Interviewer: The target is a beta-lactamase from Helicobacter pylori: MAEPNPEELFNLGVKSSEAKDYIQAKKYFEKACGLNNGGGCFSLGILYTNKDFGEKNYKKALALMTKGCELNYALGCGFLGNLYTNDGPMVKKI

The starting minibinder is: MSGREELEEIRREAHREFLALMEKNNLPEEDQKTALAALQIFFESAIKEDPEKMVDEFREQVKILRGAIRDVVRAHRREMRRRRASGLQ

Predicted complex (target, then binder):
């Protein structure tokens, strides 16, 4: 059986998130990001804003979203830009 | 209205708004699902942490995500215009 490519791994992560299986989603996004899928990096960053994956780690979330943008994932770039134009609780934690 | 009810209303309205915007602009289905998954993750995090205290943070997250989606739509429209100008349809 052929191994899933980075896009397939990312899509499996999204499906796991839709099923609210965030442990499985994290595993798929880690693999996708490790294979330089920008959507995987962005989505992994979003999971790091969630307390249930250990302590919230906004610095790690930011680093992963930045990698997603560097890999040309447009939603990641848009999220970063809009993060820095807000003066709310999330920005203050960085 | 309780913090949970307020979070649920914000999530529902944002989901409808974001889906309509992304579908109108023919964004790839994968990108649409990712944006909506991000919204759901923020919502569930707020519910699990403390609905009464997290309403403002969730509103900020929704605002950031709305801006990100609008930026993606703008970039997508620009790319389509660029392709028409270059004869690459």
């Amino acid at each position: 059986m052929a191994e899933p490519n980075p896009e397939e791994l990312f899509n499996l992560g999204v499906k796991s998130s839709e099923a609210k299986d965030y442990i499985q989603a994290k595993k798929y996004f880690e693999k996708a990001c490790g294979l330089n899928n920008g959507g995987g990096c962005f989505s992994l960053g979003i999971l790091y804003t969630n307390k249930d994956f250990g302590e919230k780690n906004y610095k790690k979330a930011l680093a992963l979203m930045t990698k997603g943008c560097e890999l040309n994932y447009a939603l990641g770039c848009g999220f970063l830009g809009n993060l820095y134009t807000n003066d709310g609780p999330m920005v203050k934690k960085i | 209205m309780s913090g949970r009810e307020e979070l649920e209303e914000i999530r529902r309205e944002a989901h409808r708004e974001f889906l309509a915007l992304m579908e109108k602009n023919n964004l790839p289905e994968e990108d649409q699902k990712t944006a909506l998954a991000a919204l759901q993750i923020f919502f569930e995090s707020a519910i699990k942490e403390d609905p009464e205290k997290m309403v403002d943070e969730f509103r900020e997250q929704v605002k950031i995500l709305r801006g990100a989606i609008r930026d993606v739509v703008r970039a997508h429209r620009r790319e389509m215009r660029r392709r028409r100008a270059s004869g690459l349809q």

All structures and binding effects here are computed predictions, not measurements. What happens with Thr34Trp and Asp71Leu in the binder?

Designer: Thr34, in helix 2, rests against target Phe10, Phe42 and Leu75, and Asp71, in helix 3, hydrogen-bonds to target Asn82. Predicted affinity decreases sharply, so the starting design remains the parent. The mutant has no reliable placement on the target. Tryptophan may be too large here, though leucine also cannot make the hydrogen bond.

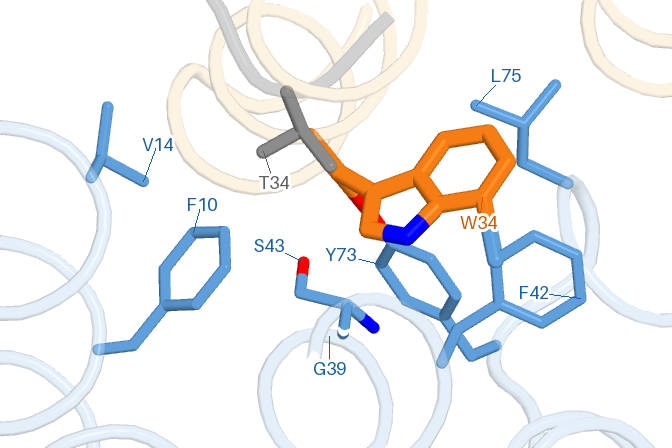
Thr34Trp near target Phe10, Phe42 and Leu75, with the old side chain gray, the new one orange and target residues blue. Dashes in these pictures mark polar contacts in a single prediction; the text goes by what most predictions agree on, which may be fewer bonds.

Interviewer: What about Glu49Leu with Glu57Asp?

Designer: Both glutamates form salt bridges with target Lys56, and Glu57 also reaches target Lys93, Tyr58 and Pro89. Predicted binding is much weaker. Leu49 makes no lasting contact, Asp57 only grazes Pro89, and binder Lys48 loses its salt bridge to target Asp52. Lost charge pairing is the likely cost.

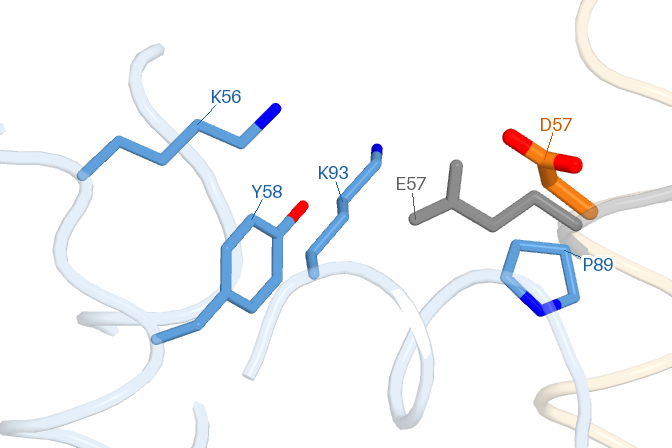
Glu57Asp beside target Lys56, Tyr58, Pro89 and Lys93.

Interviewer: And Thr34Phe with Lys48Arg?

Designer: Thr34 faces the target's hydrophobic patch around Phe42, while Lys48 pairs with target Asp52. This mutant is predicted to bind far more weakly, with no dependable pose. Arginine keeps the charge, so suspicion falls on the bulky ring at 34.

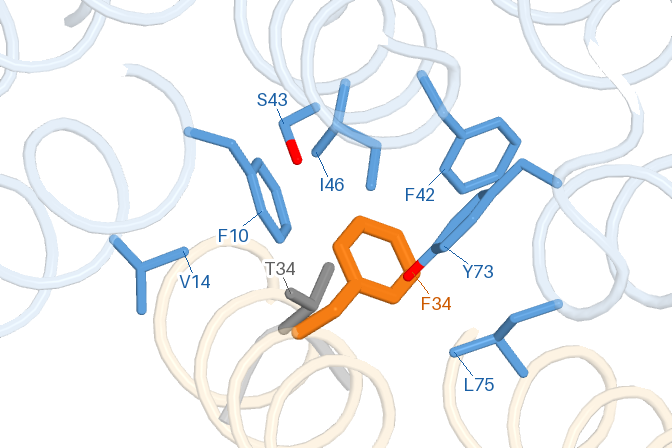
Thr34Phe near target Phe10, Phe42 and Leu75.

Interviewer: How do Asp31Ile and Val72Ala fare?

Designer: Asp31, in helix 2, hydrogen-bonds to target Tyr73, and Val72, in helix 3, touches target Ala74 and Leu75. Predicted affinity is essentially unchanged, and the parent stays. Ile31 now meets Leu75, while Ala72 hardly reaches the target. One hydrophobic contact may be making up for another.

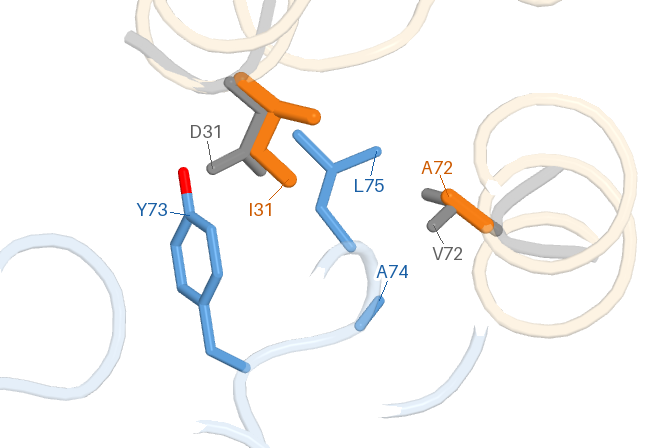
Asp31Ile and Val72Ala around target Tyr73, Ala74 and Leu75.

Interviewer: What do Gly67Tyr and Ala68Ile do?

Designer: In helix 3, the Gly67 backbone hydrogen-bonds to target Asn82, and Ala68 lies against target Gly78 and Phe79. Predicted affinity decreases greatly, and the binder's position becomes uncertain. The helices probably approach too closely here to admit one or both larger side chains.

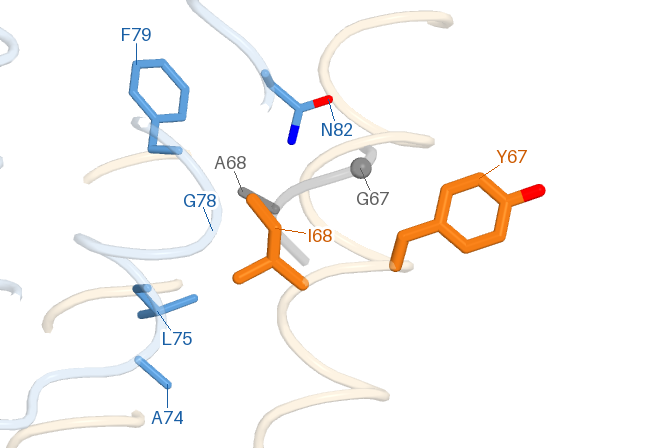
Gly67Tyr and Ala68Ile opposite target Gly78, Phe79 and Asn82.

Interviewer: And Ile64Val with Ala68Leu?

Designer: Ile64 nestles among target Phe79, Asn82, Leu83 and Asn86, a turn away from Ala68's contact with target Gly78. Predicted binding is far weaker, with no convincing complex. Enlarging residue 68 is again a plausible cause, although shortening residue 64 may also cost packing.

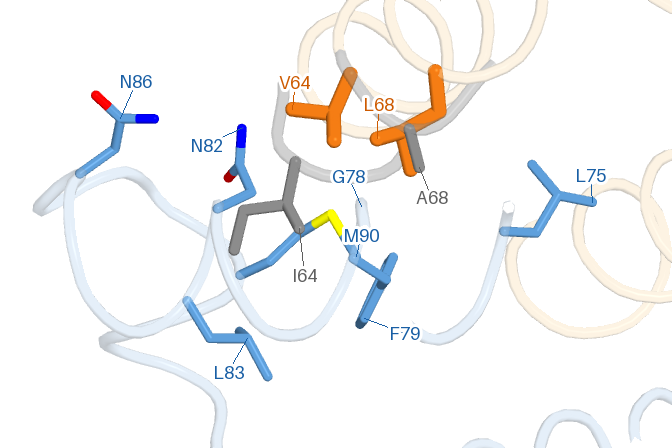
Ile64Val and Ala68Leu near target Gly78, Phe79 and Leu83.

Interviewer: What comes of Ser45Pro and Glu57Phe?

Designer: Ser45 touches target Asn50, and Glu57 pairs with target Lys56 and Lys93. There is a large decrease in predicted affinity, and no trustworthy pose. Proline could distort helix 2, and phenylalanine cannot form salt bridges, so either may be responsible.

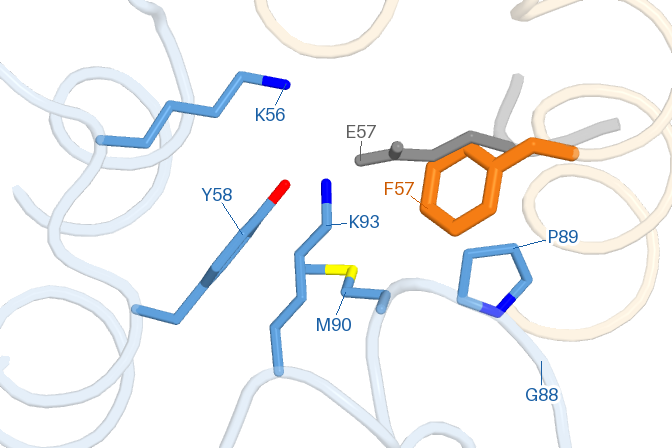
Glu57Phe laid onto the parent's pose, near target Lys56, Tyr58 and Lys93.

Interviewer: How about Glu44Asp with Val72Ala?

Designer: Glu44, in helix 2, makes a salt bridge to target Lys20 and a hydrogen bond to target Tyr22. Val72 meets target Ala74 and Leu75. Predicted affinity increases, and this mutant becomes the parent. Both new residues keep those contacts, while binder Gln40 gains contact with target Lys20, and binder Asp71 with target Gly78. Some packing on target Thr49 and Pro89 is lost. Shorter side chains may let the helices settle closer, but neither mutation can take the credit alone.

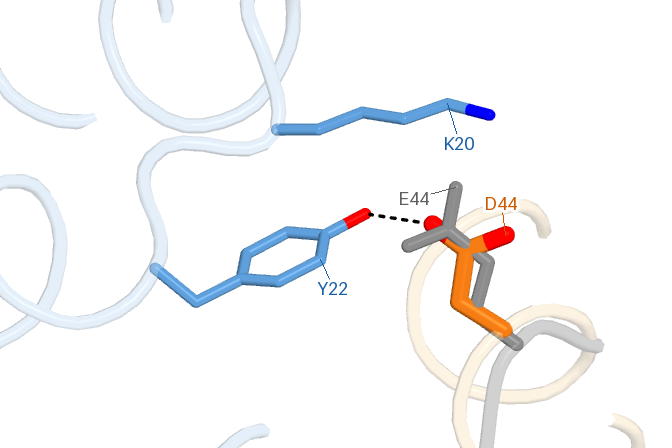
Glu44Asp beside target Lys20 and Tyr22.

Interviewer: From that parent, what about Lys33Trp and Gln40Tyr?

Designer: Along helix 2, Lys33 leans on target Val14, and Gln40 on target Lys20. The mutant is predicted to bind much more weakly and cannot be placed reliably. Rigid rings may fit poorly where flexible polar chains lie, but there are no contacts to confirm that.

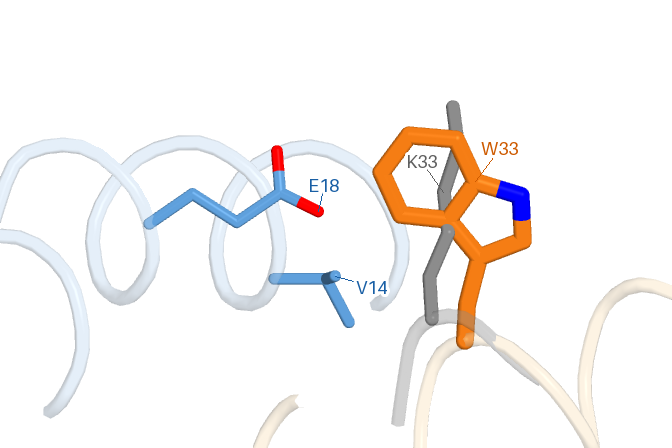
Lys33Trp near target Val14 and Glu18.

Interviewer: And Asp31Lys with Thr34Gly?

Designer: Asp31 hydrogen-bonds to target Tyr73, and Thr34 sits against target Phe10, Phe42 and Leu75. Predicted binding is stronger, so both mutations carry forward. Lys31 lies against Tyr73 without the hydrogen bond, and Gly34 only brushes the target. Nearby, the backbone of binder Glu30 gains a hydrogen bond to Tyr73, and binder Lys33 gains one to target Asn11 and touches Phe10. Glycine usually destabilizes a helix, but here it may allow a closer approach. Its effect cannot be separated from that of Lys31.

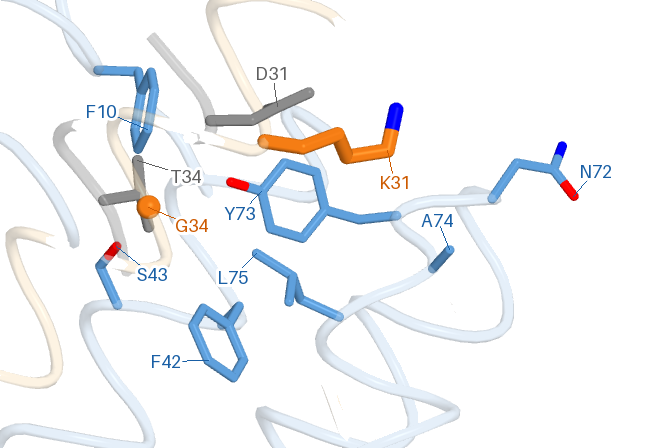
Thr34Gly and Asp31Lys near target Phe10, Phe42, Tyr73 and Leu75.

Interviewer: What happens with Met80Glu and Ala85Arg?

Designer: Both sit late in helix 3, with no consistent target contact. Predicted affinity holds steady, and neither is kept. The new side chains do not engage the target either, which probably explains it.

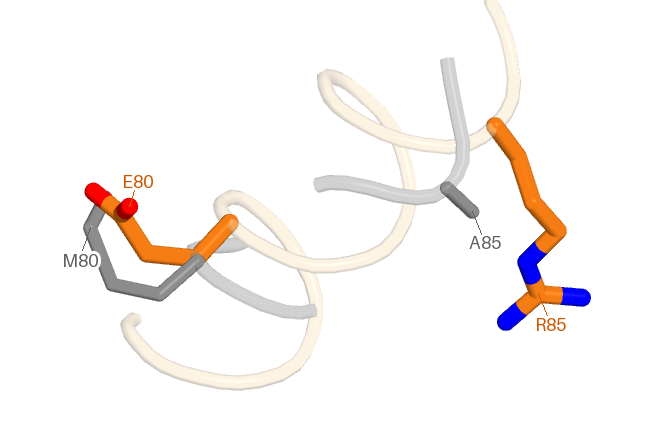
Met80Glu and Ala85Arg, with no target residue close enough to draw.

Interviewer: And with Ala38Leu and Ile64Met?

Designer: Ala38, in helix 2, faces target Phe42 and Ile46, while Ile64 contacts target Phe79, Asn82, Leu83 and Met90. Predicted affinity decreases steeply, leaving the pose unresolved. Leucine may overfill a space suited to alanine, though methionine could contribute.

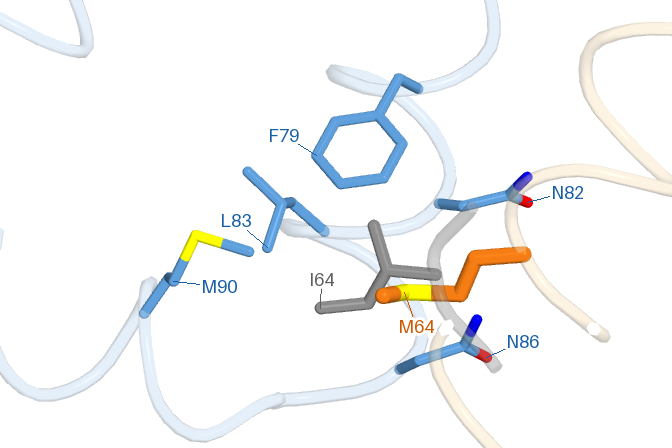
Ile64Met among target Phe79, Asn82, Leu83 and Met90.

Interviewer: How does Gly34Tyr with Ile69Trp compare?

Designer: Gly34 skims the target patch around Phe10, and Ile69, in helix 3, just reaches target Leu75. Predicted binding is much weaker, without a credible pose. Every aromatic tried at 34 accompanies a large loss, which suggests crowding, although each comes with a second mutation.

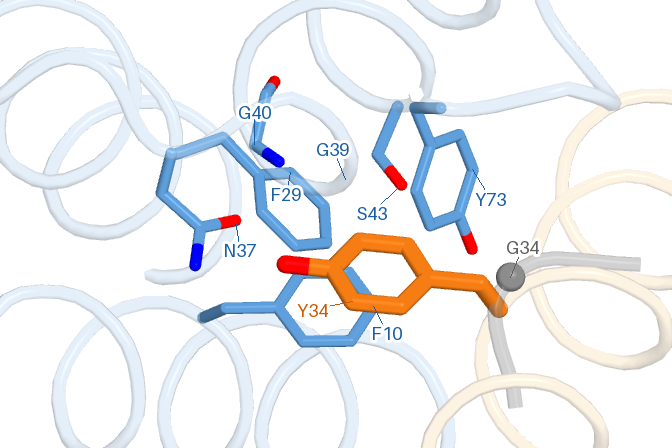
Gly34Tyr laid onto the parent's pose, near target Phe10, Gly39, Ser43 and Tyr73.

Interviewer: What about Glu30Ile and Ile41Leu?

Designer: Glu30 bonds through its backbone to target Tyr73, and Ile41, midway along helix 2, fits against target Tyr22, Ile46 and Leu47. This mutant is predicted to bind far more weakly, and its placement is unreliable. Isoleucine's branching may matter at 41, but the contacts do not settle the cause.

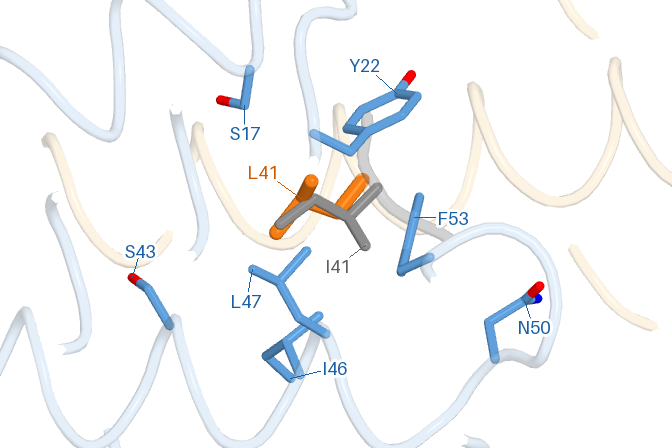
Ile41Leu beside target Tyr22, Ile46 and Leu47.

Interviewer: And Ile47Met with Glu60Asp?

Designer: Ile47 has no regular target partner, and Glu60, in helix 3, lies against target Gly88 and Pro89. Predicted binding is about the same, so the parent stays. Met47 remains unengaged. Asp60 adds hydrogen bonds to the target's Asn86 and Met90 backbone, while binder Lys63 loses contact with Asn86. The new bonds may do little more than replace bonds to water.

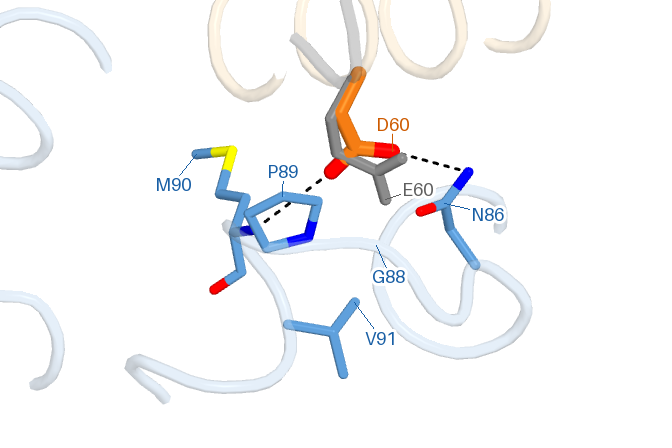
Glu60Asp near target Asn86, Gly88, Pro89 and Met90.

Interviewer: What do Gln40Ile and Asp44Phe do?

Designer: Gln40 now only grazes target Lys20 and Tyr22, whereas Asp44 holds them through a salt bridge and a hydrogen bond. Predicted affinity decreases sharply, and no clear pose emerges. Phenylalanine can make neither bond, so losing the acid is the likelier cause.

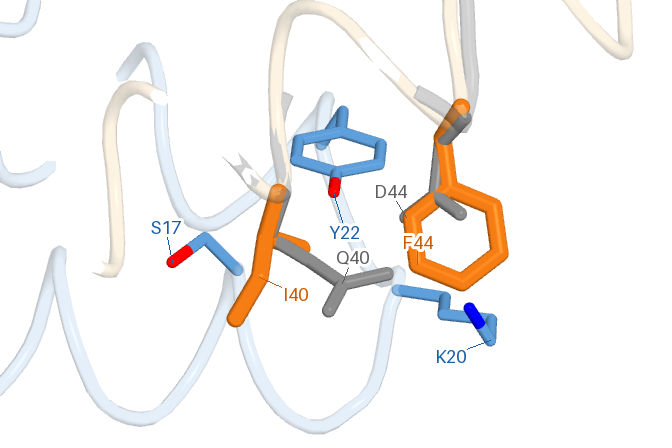
Asp44Phe and Gln40Ile laid onto the parent's pose, near target Ser17, Lys20 and Tyr22.

Interviewer: How do Lys31Ile and Ile64Phe fare?

Designer: Lys31 touches target Tyr73, and Ile64 sits in the target patch around Phe79 and Leu83. Predicted affinity hardly moves, and neither is kept. Ile31 spreads across target Tyr73, Ala74 and Leu75. Phe64 extends to target Asp87, Gly88 and Pro89, but binder Phe42 loses contact with target Phe79. Gains and losses may cancel.

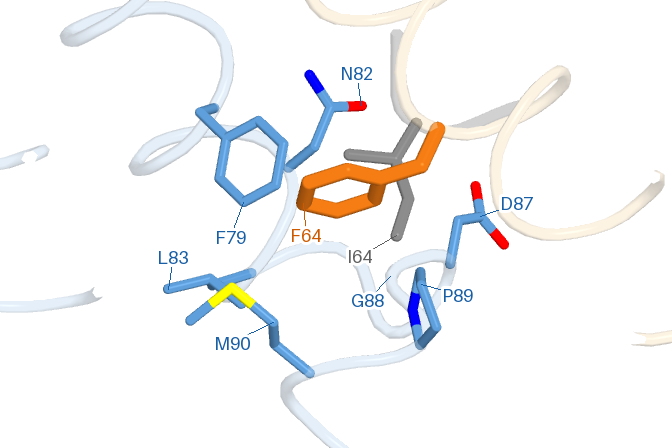
Ile64Phe near target Phe79, Leu83, Gly88 and Pro89.

Interviewer: And Lys31Ile with Ala72Val?

Designer: Lys31 rests on target Tyr73, and Ala72 on target Ala74 and Leu75. The mutant is predicted to bind more tightly and becomes the parent. Ile31 covers all three, and Val72 keeps the contacts of Ala72, so the two helices plausibly bury this hydrophobic patch together. The other mutants containing Ile31 have alanine at 72 and show no gain, which fits a joint effect without proving it.

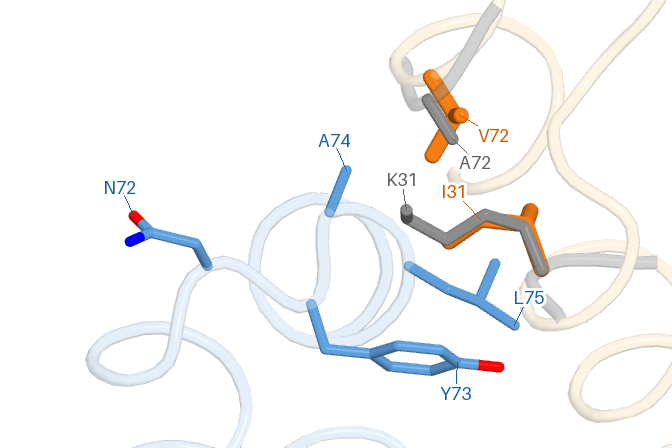
Lys31Ile and Ala72Val around target Tyr73, Ala74 and Leu75.

Interviewer: What about Ala37Val and Ser45Asp?

Designer: In helix 2, Ala37 scarcely reaches target Val14, while Ser45 hydrogen-bonds to target Asn50 and touches target Phe53. Predicted binding is roughly unchanged, so the parent stays. Val37 meets target Val14 and Ser17. Asp45 trades the Asn50 hydrogen bond for one to the target's Lys51 backbone and a salt bridge to target Lys56. The added contacts do not explain the level result.

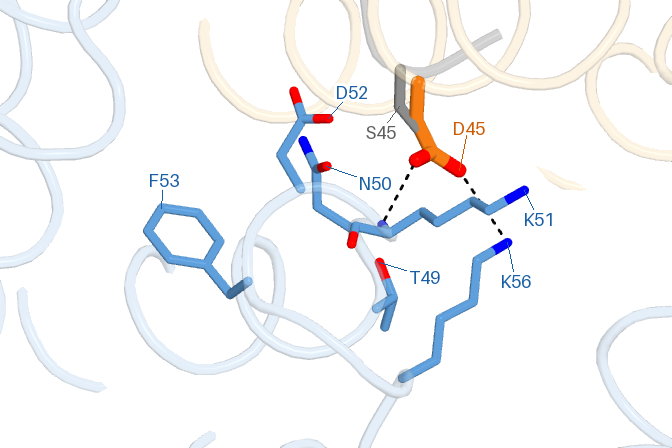
Ser45Asp near target Asn50, Lys51, Phe53 and Lys56.

Interviewer: Which design ranks highest overall?

Designer: The current parent, which differs from the start by Asp31Ile, Thr34Gly and Glu44Asp. It is predicted to bind far more tightly than the start, with a confidently modelled interface. Its sequence is: MSGREELEEIRREAHREFLALMEKNNLPEEIQKGALAALQIFFDSAIKEDPEKMVDEFREQVKILRGAIRDVVRAHRREMRRRRASGLQ

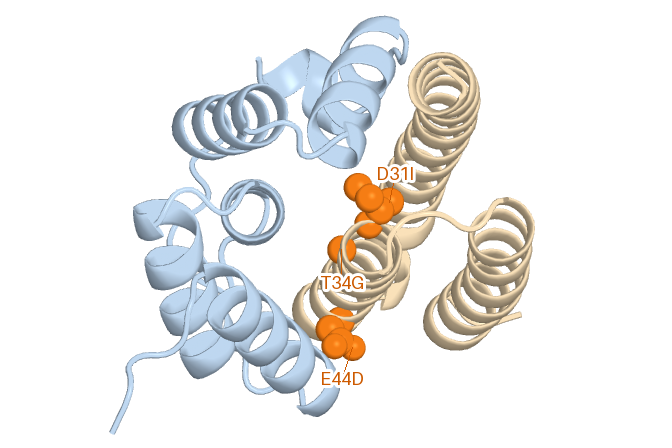
The final complex, with the target pale blue, the binder pale orange and the changes Asp31Ile, Thr34Gly and Glu44Asp as orange spheres.

Interviewer: So what does this target want from a binder?

Designer: The predictions favor two close-fitting helices with a hydrophobic face. Binder Ile31 and Val72 share the target patch at Ala74 and Leu75. Binder Ile41 and Phe42 meet target Ile46, and binder Phe42, Ile64 and Leu65 gather around target Phe79. Among these, the predictions favor small binder residues: glycine at 34 and 67, and alanine at 38 and 68.

They also favor matched polar groups around that face: an acid at binder position 44 for target Lys20 and Tyr22, a small hydrogen-bonding residue at 45 for the target's Asn50 loop, and binder Asp71 for target Asn82.

The things to avoid appear to be aromatics at binder position 34, larger side chains at 38 or 68, proline within helix 2, and loss of the salt bridges to the target's lysines. Because the mutations come in pairs, these preferences are inferences, and extra contacts alone do not guarantee stronger predicted binding.